Sequence variants of a minibinder designed against ZBTB20

The target was zinc finger and BTB domain-containing protein 20 (ZBTB20) from Clupeocephala.

Target sequence: MTERIHNINLHNFSNSVLETLNEQRNRGHFCDVTVRIHGSMLRAHRCVLAAGSPFFQDKLLLGYSDIEIPSVVSVQSIQKLIDFMYSGILRVSQSEALQILTAASILQIKTVIDECTRIVSQNVGLAGPGGFPVIPGDSGQETPRGTPESGTSGPSSDCRVGLHPS

Starting sequence of the 80-residue minibinder: SKDERDLYFFDKMIRALKIIIKQYKSAPNVDRAELEQLKERLKFQRKVAKEKIEENPEFDRFLREVEDAIREVDELLAKQ

Computed backbone of the complex, before any changes:
């Protein structure tokens, strides 16, 4: 007895779900984690942060739903990295590079560290105003294969952090 | 492991800061504000290394590297 199996491959469907999650974040819907920095509070979805950042994954697996970031980095740099986790797009100017690099080091986002280091390495002596876009995965193997092992090696199997409904 | 990951990312950050220092050393003019900002980031790394040594003694090497880097930036600041 044979049952026909049909493969339905919808390109970009996963990206469209992440875009919808980003819209939900912007409206405050279903957010279940608070990121605090310099007295500002950024709301987000814990599963997205855990997938994009080993730092967040560790904290979330320990049961935290309110996570404070060291004040050495700006709210804007953390906001950009969180936005990046949803969109995959990060634009970095030369003047921002050190801040973004520091923030990415705290959040342990390898691809951003690598690209910001490349930007800094290229721009001395040739530096003009403005930054270059950071495109994860464009640097080859560091991004696609690295994102899951850092962000997903400790999956968010501990979901007890429902203590802070949004 | 978390220890290996922490060492890895700390090493990557220190390497990046050293690249920046090397570029500032070979540049004809460096803004004092940029050097102060770089020093502030190195001071943060020093604090992190001191905190992590209790858990992982390998951070002692990184602490020394960061302190050396701070001295290099101070030398650049003195030239301004």
């Amino acid at each position: 007895m044979t049952e026909r199996i049909h493969n339905i491959n919808l390109h970009n469907f996963s990206n469209s779900v992440l875009e919808t999650l980003n819209e939900q974040r912007n409206r405050g819907h279903f957010c279940d984690v608070t990121v605090r920095i310099h007295g500002s509070m950024l709301r987000a979805h814990r599963c997205v942060l855990a997938a994009g950042s080993p730092f967040f994954q560790d904290k979330l697996l320990l049961g935290y739903s309110d996570i404070e970031i060291p004040s050495v980095v700006s709210v804007q740099s953390i906001q950009k990295l969180i936005d990046f986790m949803y969109s995959g797009i990060l634009r970095v100017s030369q003047s921002e590079a050190l801040q973004i690099l520091t923030a990415a080091s705290i959040l342990q986002i390898k691809t951003v560290i690598d690209e910001c280091t490349r930007i800094v390495s290229q721009n001395v002596g040739l530096a003009g105003p403005g930054g270059f876009p950071v495109i994860p995965g464009d640097s080859g193997q560091e991004t696609p294969r690295g994102t899951p092992e850092s962000g997903t090696s400790g999956p968010s199997s501990d979901c007890r952090v429902g203590l802070h409904p949004s | 492991s978390k220890d290996e990951r922490d060492l890895y990312f700390f090493d990557k950050m220190i390497r990046a800061l050293k690249i920046i220092i090397k570029q500032y050393k070979s540049a004809p003019n460096v803004d004092r504000a940029e050097l102060e900002q770089l020093k502030e980031r190195l001071k943060f790394q020093r604090k992190v290394a001191k905190e992590k040594i209790e858990e992982n003694p390998e951070f002692d090497r990184f602490l020394r590297e960061v302190e050396d880097a701070i001295r290099e930036v101070d030398e650049l600041l003195a030239k301004q």

All structures and effects of mutations were inferred from computational predictions rather than measured.

F9I+F44V, within the binding region of the binder, was predicted to strongly disfavor binding relative to the starting design, which served as the initial reference. In that design, F9 on helix 1 lay against target Q108, K110 and I113, while F44 on helix 2 covered the nonpolar target residues P70, V72 and I106. The variant could not be placed reliably on the target and was dropped. Both mutations replaced a broad aromatic ring with a smaller, β-branched side chain, which may have left these surfaces poorly covered, but their contributions could not be separated.

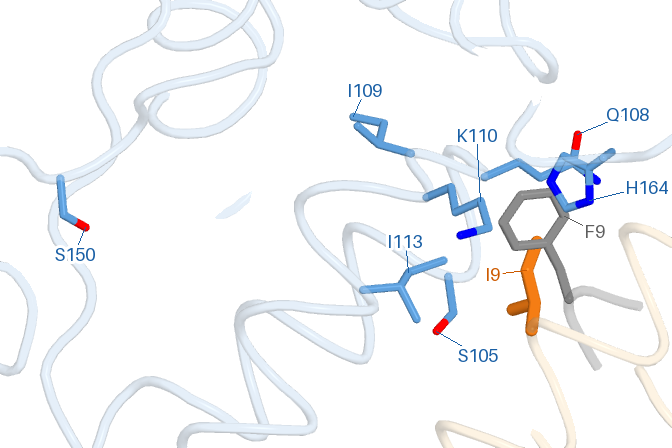
F9I is shown with the old side chain in gray, the new one in orange and target residues, including Q108, K110 and I113, in blue. In every panel, a dashed line is a polar contact in that particular model; some don't hold up in repeat predictions, and the text doesn't count them.

With R5I, predicted affinity for the target worsened greatly, and the reference was unchanged. R5, on binder helix 1, had formed a salt bridge with target D58 and a hydrogen bond to target Q108, while resting against P54 and Q108. No dependable binding mode emerged for the variant. Isoleucine can supply neither a charge nor a side-chain hydrogen bond, so it probably suited this largely polar site poorly.

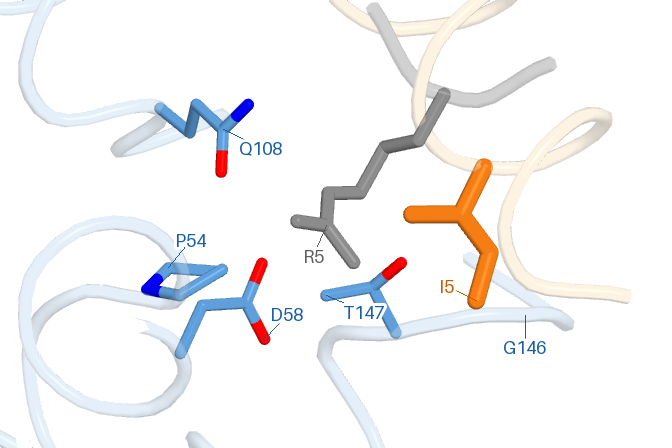
R5I is shown with target residues including P54, D58 and Q108.

R5K was flagged for a large predicted loss of affinity and was not kept. Although lysine preserved the positive charge, the position of the binder on the target again became uncertain. Charge alone therefore appeared insufficient. The guanidinium group of arginine reaches farther and donates hydrogen bonds from several nitrogens, which may have allowed R5 to engage target D58 and Q108 at once.

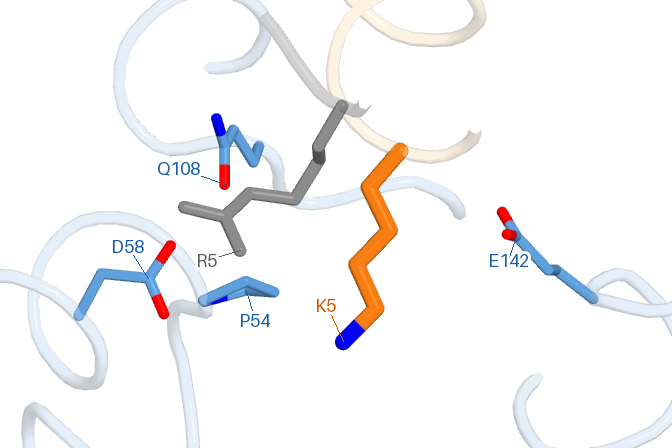
R5K is shown alongside target P54, D58, Q108 and E142.

With M13L included, the binder was expected to underperform the reference, so methionine was retained. M13, on helix 1, touched target L101, T102 and S105, whereas leucine kept L101 and S105 but no longer reached T102. Both side chains are hydrophobic, but the longer, unbranched methionine may have spanned this stretch of target helix more easily.

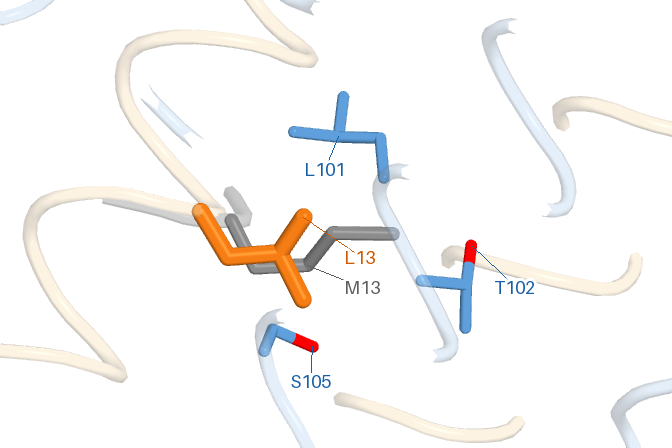
M13L is shown with target L101, T102 and S105.

F9L, in the binding region of helix 1, was predicted to strongly disfavor binding and was discarded. Where phenylalanine had rested on target Q108, K110 and I113, the leucine variant gave no trustworthy arrangement from which to read contacts. A mutation at binder position 9 was thus enough for a large loss, even with hydrophobic character preserved. The flat ring plausibly fitted I113 and the aliphatic portions of Q108 and K110 better than a smaller, branched side chain could.

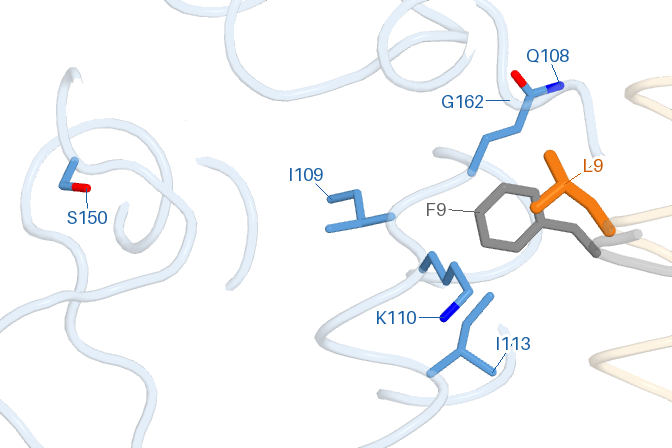
F9L is shown with target residues including Q108, I109, K110 and I113.

For F9W+I19A, modelled affinity worsened greatly, and the starting design remained the reference. Both positions lay on binder helix 1, where F9 had met target Q108, K110 and I113, and I19 had met target S121. The new complex was too uncertain to interpret. Tryptophan is aromatic but may have been too bulky for the phenylalanine site, while alanine removed most of the side chain at position 19. Either mutation, or both, could have caused the loss.

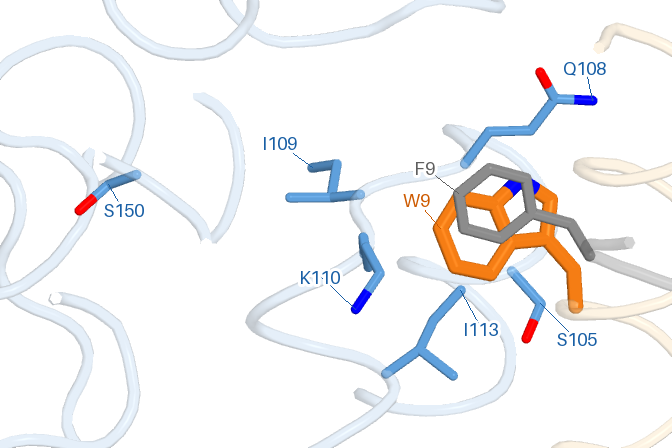
F9W is shown with target residues including S105, Q108, K110 and I113.

R5Y+F9L was flagged for a large loss of computed affinity and was rejected. The variant altered two helix 1 residues that had both contacted target Q108, and it had no well-defined placement on the target. Tyrosine lacks the charge needed to replace the salt bridge with target D58. However, F9L alone had already caused a large loss, so this result said little about tyrosine itself.

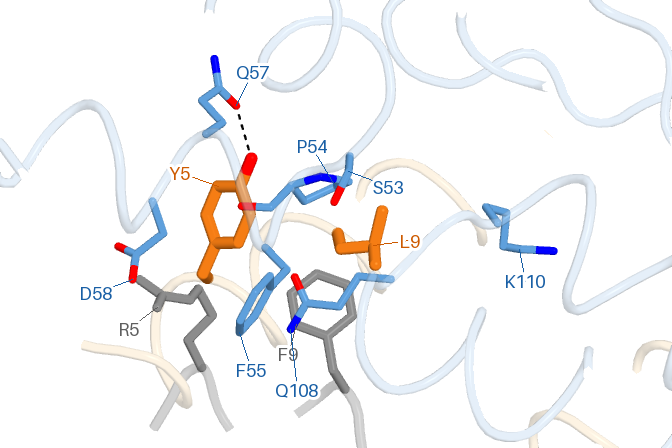
R5Y+F9L is shown with target residues including P54, D58, Q108 and K110.

With D11S+K52N included, the binder was expected to outbind the reference. Neither position 11 on helix 1 nor position 52 on helix 2 made a persistent contact with the target, before or after mutation, so contacts did not explain the gain. The pair exchanged one acidic and one basic residue for neutral polar ones, leaving the net charge unchanged, and neither could be credited individually. Both were carried forward in the new reference.

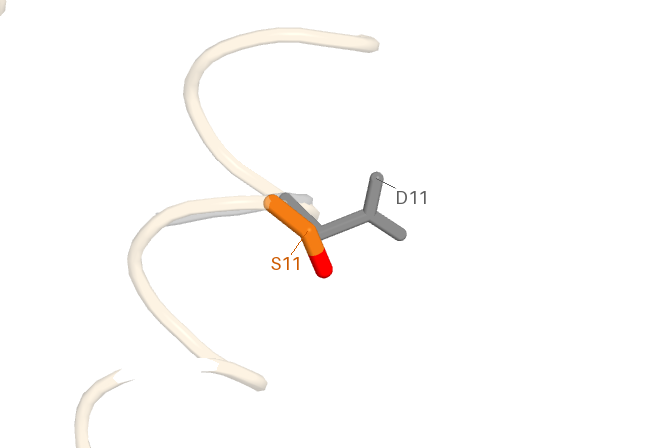
D11S is shown with no target residue close enough to be drawn.

M13L, introduced into the binding region of this new reference, was again predicted to disfavor binding and was not adopted. As before, methionine reached target L101, T102 and S105, and leucine reached only L101 and S105. The recurrence in a second background supported the inference that coverage of T102 from binder position 13 was useful.

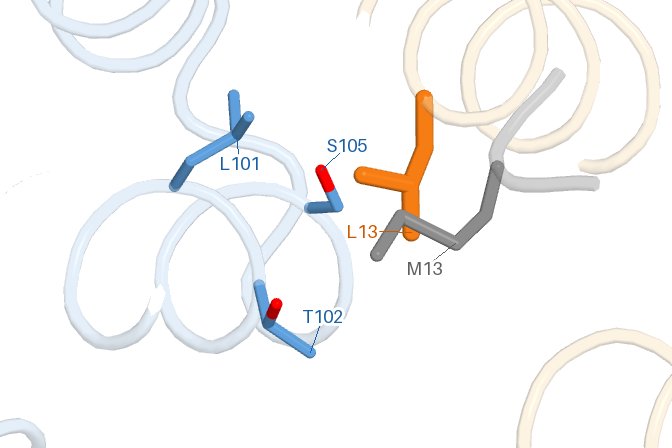
M13L is shown beside target residues L101, T102 and S105.

With R41I, predicted affinity for the target improved. R41, on binder helix 2, had formed hydrogen bonds to target T102 and the backbone of target V72, and had lain against V72, L98 and T102. Isoleucine gave up the hydrogen bonds and the V72 contact but still touched L98 and T102. The binder also shifted, bringing its K12 against target K110 and restoring a contact between its Q37 and target L98 that the starting design had shown. A compact hydrophobic residue may have suited L98 and the methyl group of T102 better than arginine, whose hydrogen bonds must repay the cost of partly shielding a charge from water. The shift may also have contributed. R41I joined D11S+K52N in the reference.

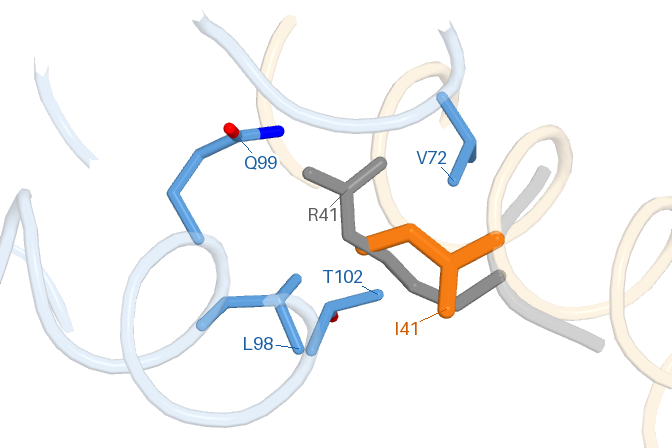
R41I is shown with target V72, L98, Q99 and T102.

I20F was flagged as making little difference to predicted affinity and was not carried forward. I20, on binder helix 1, touched target V120, and phenylalanine extended this to target A97, L98 and L101. At the same time the binder moved, and its Q23 ceased to rest against target S121. The broader hydrophobic contact may have been offset by the adjustment needed to accommodate the ring.

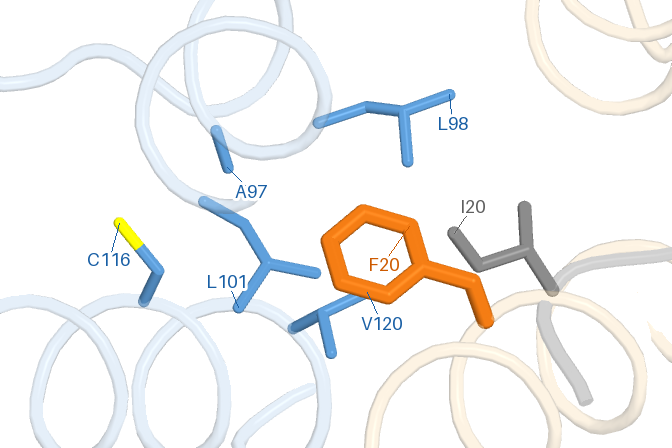
I20F is shown with target A97, L98, L101, C116 and V120.

With R15S included, the binder was expected to track the reference closely, and the mutation was not kept. Although position 15 lay on helix 1 near binder residues that met the target, neither arginine nor serine made a lasting contact there. The long, charged side chain therefore seemed dispensable for the interface.

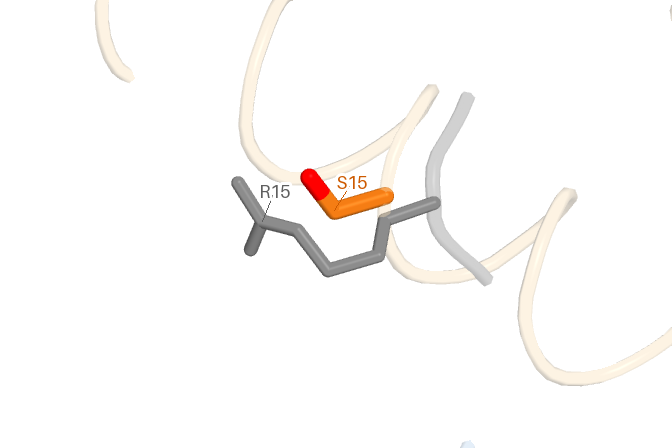
R15S is shown with no target residue near enough to appear.

M13L within the binding region, now in the presence of R41I, had a neutral predicted influence on binding, and the reference kept methionine. This time leucine preserved the contacts with target L101, T102 and S105. The binder shifted, gaining a backbone hydrogen bond between its F9 and target S105 and losing the contact between its K12 and target K110. Leucine had thus been unfavorable when it missed T102 and was tolerated when it reached it. R41I may have permitted a placement in which the shorter side chain sufficed, illustrating how the effect of a mutation can depend on its background.

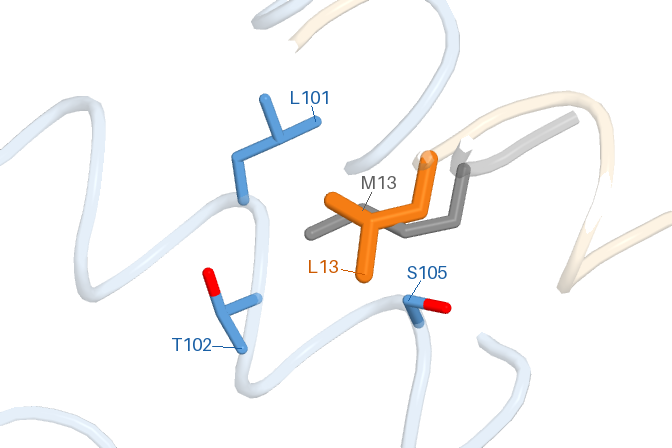
M13L is shown together with L101, T102 and S105 of the target.

For E4N, computed affinity was maintained, and the reference stayed as it was. Position 4 adjoined R5 on binder helix 1, but neither glutamate nor asparagine engaged the target consistently. Elsewhere, binder L38 lost its contact with target L98 at no evident cost, perhaps because Q37 and I41 of the binder still covered that residue.

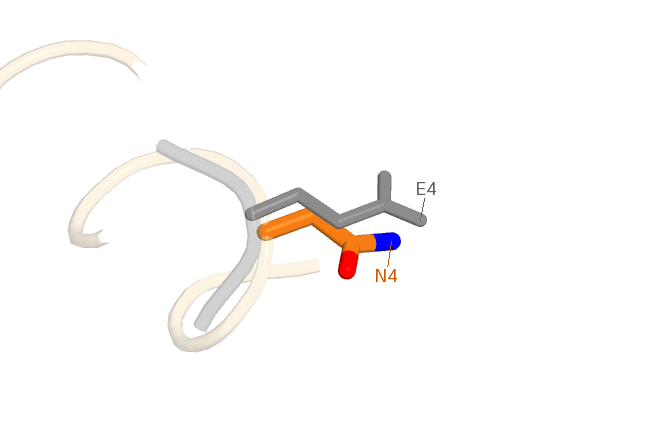
E4N is shown with no target residue within drawing distance.

N29S was flagged as leaving modelled affinity about the same and was not adopted. N29, in a binder loop, only grazed target L126 and G128, and serine made a similarly marginal contact with target G125. Exchanging one small polar residue for another at this loosely engaged edge probably altered little.

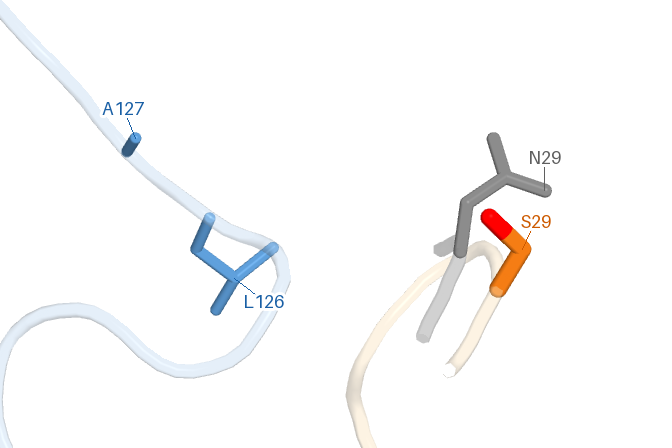
N29S is shown with target L126 and A127.

The best design overall was D11S+R41I+K52N, which was predicted to bind far better than the starting design and had a confidently modelled interface.

Final sequence: SKDERDLYFFSKMIRALKIIIKQYKSAPNVDRAELEQLKEILKFQRKVAKENIEENPEFDRFLREVEDAIREVDELLAKQ

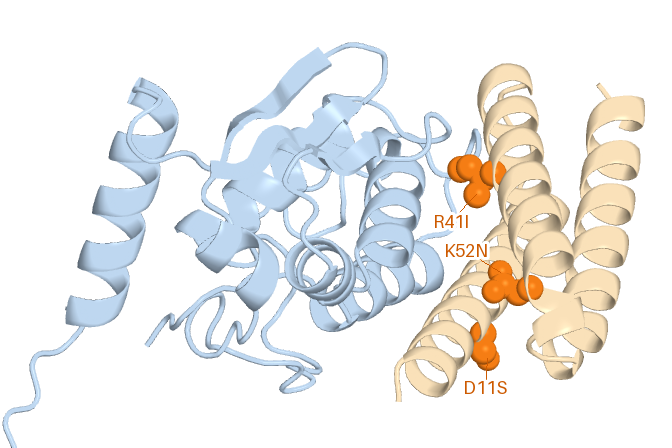
The whole final complex is shown with the target in pale blue, the binder in pale orange and the side chains that differ from the start as orange spheres.

Taken together, the predictions favored a binder that met this target with two helices, combining a polar anchor with closely fitted hydrophobic side chains. On helix 1, the clearest preferences were arginine at position 5, engaging target D58 and Q108, and phenylalanine at position 9, against target Q108, K110 and I113. Position 13 favored a hydrophobic side chain reaching target L101, T102 and S105, which methionine did more consistently than leucine. Position 20, near target V120, accepted isoleucine or phenylalanine. On helix 2, isoleucine was preferred to arginine at position 41, beside target L98 and T102.

The final model also placed binder F44 on target P70, V72 and I106, although F44 was never mutated alone. Binder K12 formed a salt bridge with target D114, and binder D6 and Q23 formed hydrogen bonds to target Q108 and the S121 backbone, respectively, but these residues were not varied. Away from the interface, the predictions favored S11 and N52 as a pair, and they were indifferent to the mutations tried at peripheral binder positions 4, 15 and 29. They argued most strongly against replacing R5 or F9, even with the seemingly conservative R5K or F9L.